# Designing a minibinder against a Suppressor of fused-like domain

A phenylalanine on one of the target's strands presents its ring to the binder, with an isoleucine close by and a glycine-rich loop beyond. The target is a Suppressor of fused-like domain-containing protein from Planctomycetia, and the binder is a 71-residue miniprotein. All structures and effects on binding here are a prediction model's presumably reasonable guesses, not measurements.

Target sequence: MDYKQFYSQLFAPLETEIGPIDPHTLFAIMGFDGGGPLNFDTIGAKQGRPFVTYVSCELAVRKEQRPSSVGRFELLCSCDDEQWVRSILSELGRMSLRSTFGHGHTIDIGPKVGPDAPIQGVWLEAEYCVPIDDQVFAIYRVIGITRPEMEYKRTHGSEALEDTLKAGGVYPNTAVNRASVV

Starting binder: MLSEEETVKILEKNGFNVVSIKSMKEIDAEVGGELLHLLEVDVSFESLRGRTVSGLVYIDLDNNYKLVEYF

At the outset, binder residues F16, F45, V53 and V57 gather around that phenylalanine, the target's F27. The binder's R49 and R51 both form salt bridges with the target's D41. Each round mutates the reference, meaning the best design so far, and is judged against it.

## The binder's strands

Round 1 tests S47H. The binder's S47, on strand 2, only grazes the target's N39 and E58. The binder with S47H should bind less avidly than the reference. The histidine reaches the target's T25 and N39 and hydrogen-bonds to D41, but two existing links disappear: the backbone hydrogen bond from binder L48 to target E58, and the salt bridge from binder R51 to target D41. The ring probably makes its contacts at its neighbours' expense.

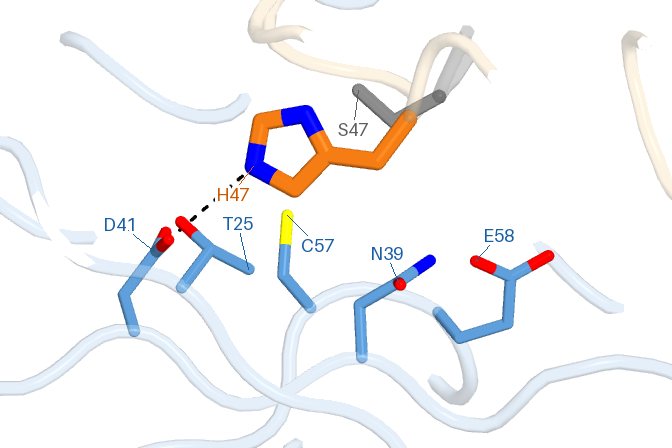
S47H beside target T25, N39, D41 and E58, with the old side chain in gray, the new one in orange and target residues in blue. Throughout, dashed lines are the polar contacts of just the one model drawn; a bond that most other predictions lack is treated as absent in the text.

Round 2 replaces the same lightly engaged serine with tryptophan, S47W. This variant's predicted affinity is lower than the reference's. The indole lies against the target's T25, N39 and C57, while binder R49 leaves target F11 and binder R51 loses its hydrogen bond to the backbone of target D22. Two different rings now suggest that this spot tolerates bulk poorly.

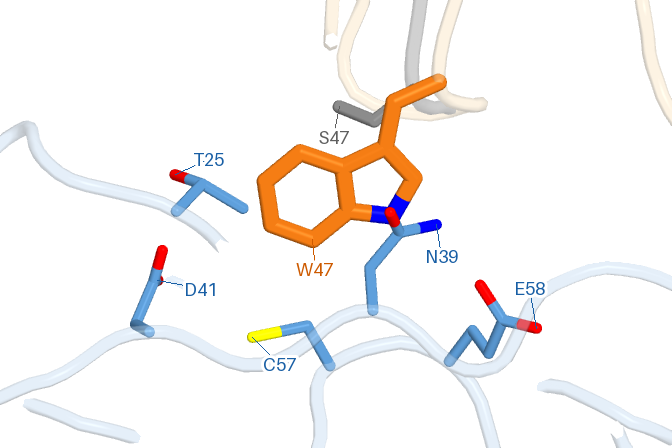
S47W with target T25, N39, D41, C57 and E58.

Round 3 makes V53T on strand 3, where the binder's valine rests against the target's T25 and F27. The modelled interaction is essentially unaffected. Threonine keeps the F27 contact, touches target L26 and hydrogen-bonds to T25, and binder R51 gains a hydrogen bond to the backbone of target P23. Threonine has nearly the shape of valine, and its new bond may simply repay the cost of taking a hydroxyl out of water. The reference keeps valine.

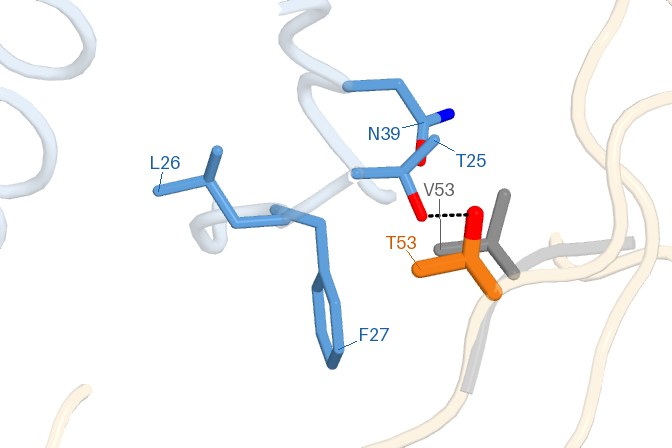
V53T with target T25, L26, F27 and N39.

Round 4 tries V57W, farther along the same strand, at another valine that contacts the target's F27. The binder with V57W is expected to bind less avidly than the reference. The prediction cannot place this variant reliably, so there are no new contacts to interpret. One plausible reading is that an indole is too large for the space beside F27.

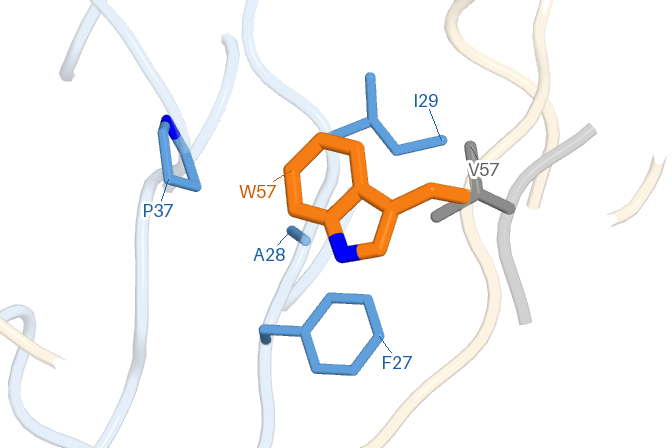
V57W with target F27, A28, I29 and P37.

## The flanking loop and helix

Round 5 introduces R49T. The binder's loop arginine lies along the target's Y7 and F11 and pairs with D41. The variant's computed affinity is about the same as the reference's. Of those partners, threonine retains only Y7. Elsewhere, binder E69 gains a salt bridge with target R94, binder R51 loses its bond to target D22, and binder F71 leaves target R86. The arginine's salt bridge seems dispensable, perhaps because R51 also pairs with D41. The mutation is not kept.

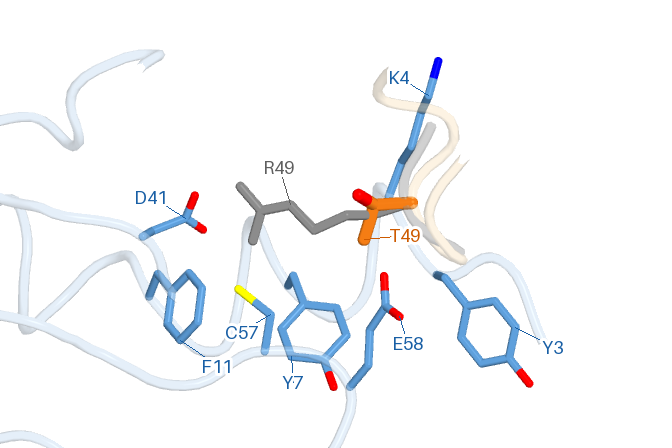
R49T with target Y3, K4, Y7, F11 and D41.

Round 6 moves to helix 1 with N14L. The binder's asparagine touches the target's G34, and its backbone hydrogen-bonds to that of G36. The predicted interaction is about unchanged. Leucine merely brushes the target's G34 to P37 stretch, and the backbone bond is gone. A glycine-rich loop offers mostly peptide groups, so a hydrocarbon side chain probably finds little to hold. Asparagine stays in the reference.

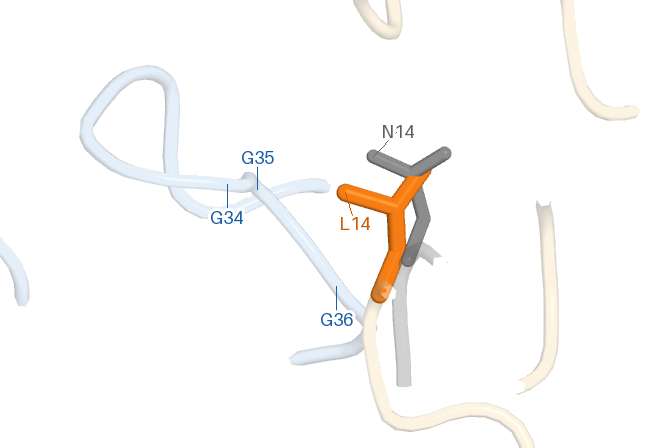
N14L with target G34, G35 and G36.

## The sheet and the C-terminal tail

Round 7 returns to the binder valine that touches target T25 and F27, with V53L. This binder should bind less avidly than the reference. Leucine keeps T25 but loses F27, although binder R51 picks up a contact with target P23. Valine and threonine both branch at the beta carbon, which suits a strand, whereas leucine branches one atom farther out. Shape therefore seems to matter more here than hydrophobicity alone.

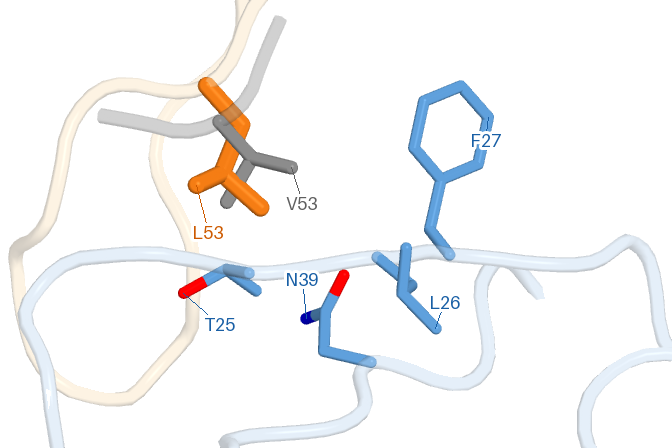
V53L with target T25, L26, F27 and N39.

Round 8 tests S54L at the next binder position, whose serine has only a glancing contact with the target's F27. The variant's predicted affinity seems to match the reference's, and serine is retained. Leucine comes no closer to engaging F27. Side chains alternate between the faces of a strand, so this one probably points away from the surface that V53 meets.

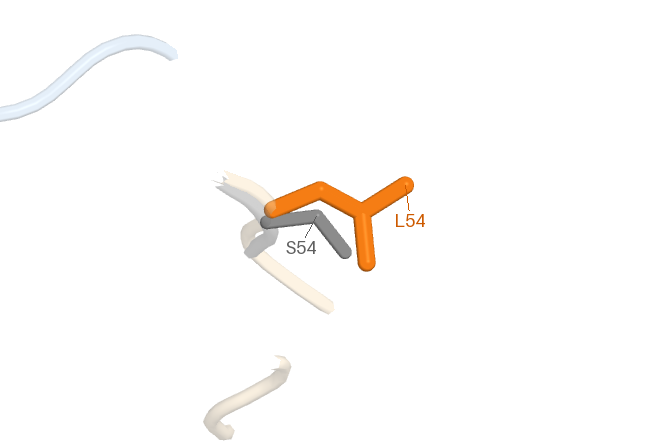
S54L, with no target residue near enough to be drawn.

Round 9 makes F71Y at the binder's C terminus, where phenylalanine leans on the target's Q83 and R86. The computed interaction is largely unaffected. Tyrosine holds on to R86, loses Q83 and forms no hydrogen bond with the target. Either ring can lie along an arginine, and the hydroxyl apparently adds nothing, so the reference stands.

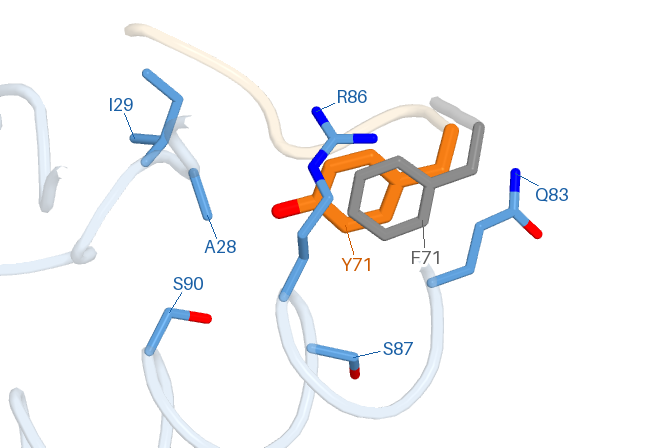
F71Y with target Q83, R86, S87 and S90.

Round 10 tries V53D, again replacing the binder valine beside target T25 and F27. The binder with V53D is predicted to bind less avidly than the reference. Aspartate touches only T25, and the backbone hydrogen bond from binder L48 to target E58 is lost. A carboxylate is costly to desolvate and a poor partner for an aromatic face. Across the three substitutions here, the two that lose F27 are the two that fare worse.

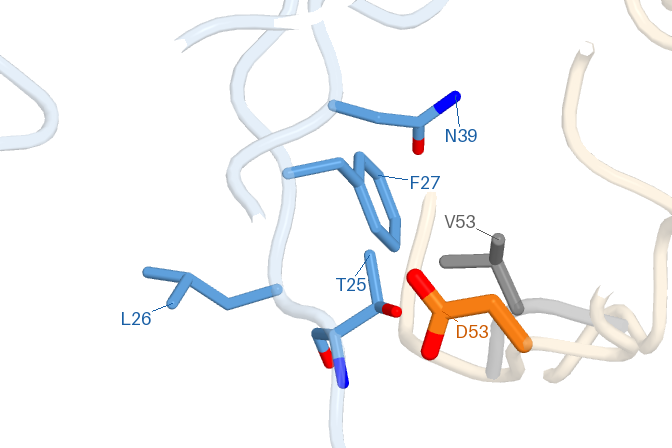
V53D with target T25, L26, F27 and N39.

Round 11 tests L56M on strand 3, where the binder's leucine scarcely reaches the target's F27. The variant's modelled affinity is much the same as the reference's. Methionine stays just as marginal, so its flexibility presumably has nothing to exploit. The starting design remains the reference.

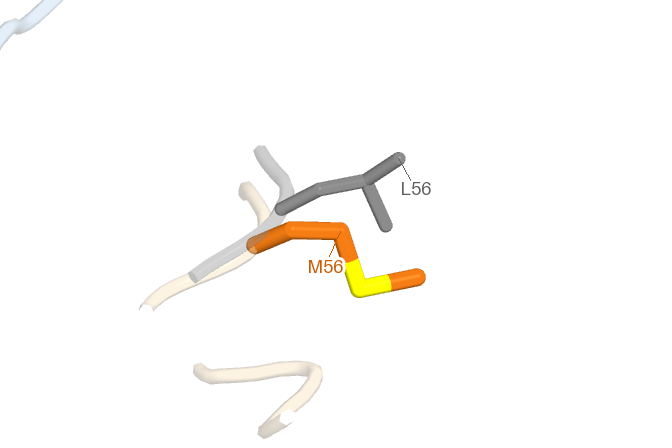
L56M, with no target residue close enough to be shown.

Round 12 makes S47D at the binder serine that skims target N39 and E58. The predicted interaction benefits, and this variant becomes the reference. Aspartate itself makes no more contact than serine did. Binder R49 gains target K4 and loses F11, binder V57 gains target I29, and binder R51 loses its bond to target D22.

These contacts do not explain the gain, especially with the acidic target E58 nearby. Aspartate is smaller than the two rings tried here, and it may help to organize the binder's adjoining arginine-bearing loop, but that is conjecture.

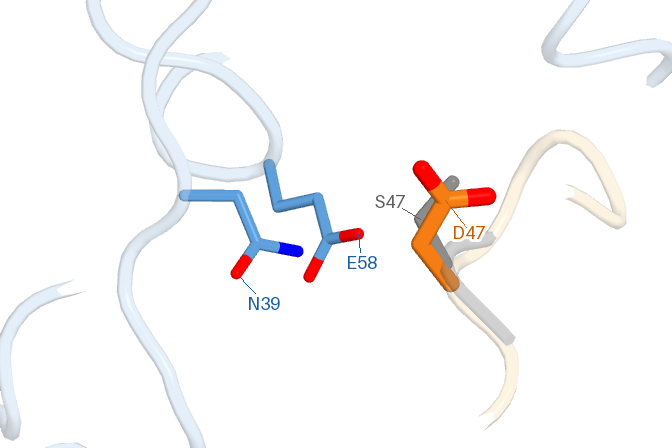
S47D with target N39 and E58.

## The two ends of the binder

Round 13 adds F71L to the S47D reference, replacing the binder ring that meets target Q83 and R86. This binder should bind about as avidly as the reference. Leucine makes only faint contact with either residue. Since neither adding a hydroxyl nor removing the ring matters much, the terminal side chain probably contributes little. Phenylalanine is retained.

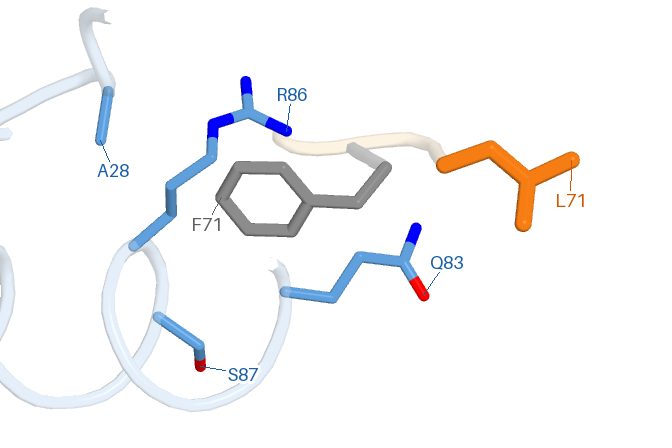
F71L with target A28, Q83, R86 and S87.

Round 14 tests N14R. In the current reference, the binder's asparagine makes a backbone-to-backbone hydrogen bond with the target's G36. The variant's predicted affinity is higher, and N14R joins S47D in the reference. Arginine gives up that bond but lies along the target's G34 and G35 and hydrogen-bonds to the G34 backbone.

The binder's K66 also meets target G34, while binder L67 touches target G35 and forms a backbone-to-backbone bond with G34. Binder V57 loses target I29. A long hydrogen-bond donor can reach exposed carbonyls in a way that leucine cannot, and it may settle the target's loop against the binder.

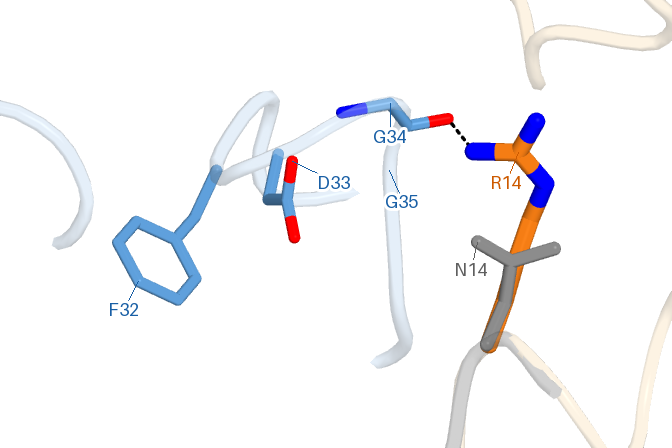
N14R with target F32, D33, G34 and G35.

Round 15 makes Y70Q in the binder's tail, where tyrosine has no consistent contact with the target. The modelled interaction benefits greatly, and the mutation is kept. Glutamine fits against the target's A28, I29 and R86 and hydrogen-bonds to both the I29 backbone and S90.

The tail rearranges around it. Binder E69 gives up target A28 and its own bond to the I29 backbone, moving to target G31 and near the like-charged E91. Binder F71 leaves target Q83, and binder V57 regains target I29. A slim amide that can both donate and accept hydrogen bonds probably enters a niche that tyrosine could not use, tying the tail to a target strand and helix at once.

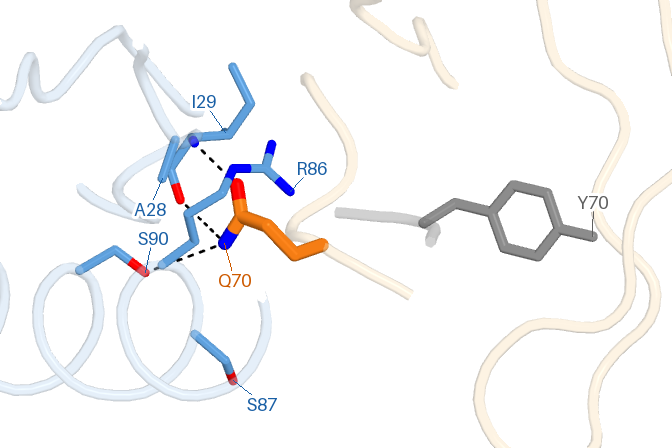
Y70Q with target A28, I29, R86, S87 and S90.

## The assembled interface

The best design carries N14R/S47D/Y70Q. It is predicted to bind far better than the starting design, and its interface is modelled with confidence.

Final binder: MLSEEETVKILEKRGFNVVSIKSMKEIDAEVGGELLHLLEVDVSFEDLRGRTVSGLVYIDLDNNYKLVEQF

In this complex, the binder's R14 hydrogen-bonds to the backbone of target D33 while still lying along G34 and G35. The binder's E69 forms a salt bridge with target K112, which may offset its closeness to E91.

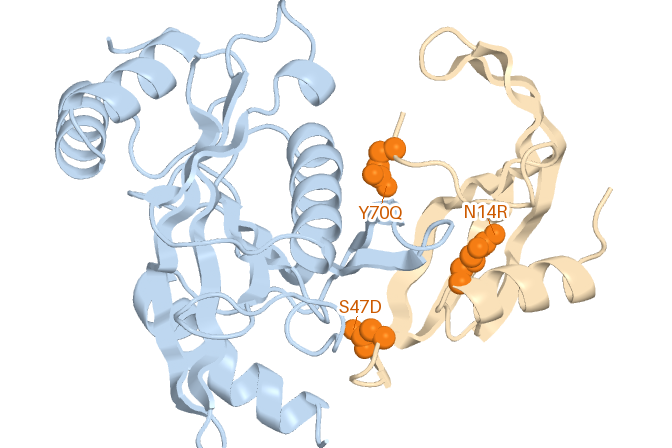
The whole final complex, with the target in pale blue, the binder in pale orange and the side chains that differ from the start as orange spheres.

## What this target wants from a binder

The predictions favor a hydrophobic centre, with binder F16, F45, V53 and V57 around the target's F27, and binder V57 and L67 against its I29. Position 53 does best with a small beta-branched side chain, valine or threonine. On one flank, binder L48 meets target Y3 and E58, and binder R51 pairs with target D41. Of these core and flank positions, F16, F45, L48, R51 and L67 were never varied, so their roles rest on modelled contacts alone.

The predicted gains come from polar residues around that centre. The largest is glutamine at binder position 70, bridging the target's I29 backbone and S90. Arginine at 14 suits the backbone of the target's glycine-rich loop, and aspartate is favored at 47 for reasons that remain unclear. Binder positions 49, 54, 56 and 71 tolerate the substitutions tried without gaining from them.

The predictions argue against bulky rings at 47, tryptophan at 57, and leucine or aspartate at 53. They also caution against valuing a side chain's new contacts without checking what its neighbours lose.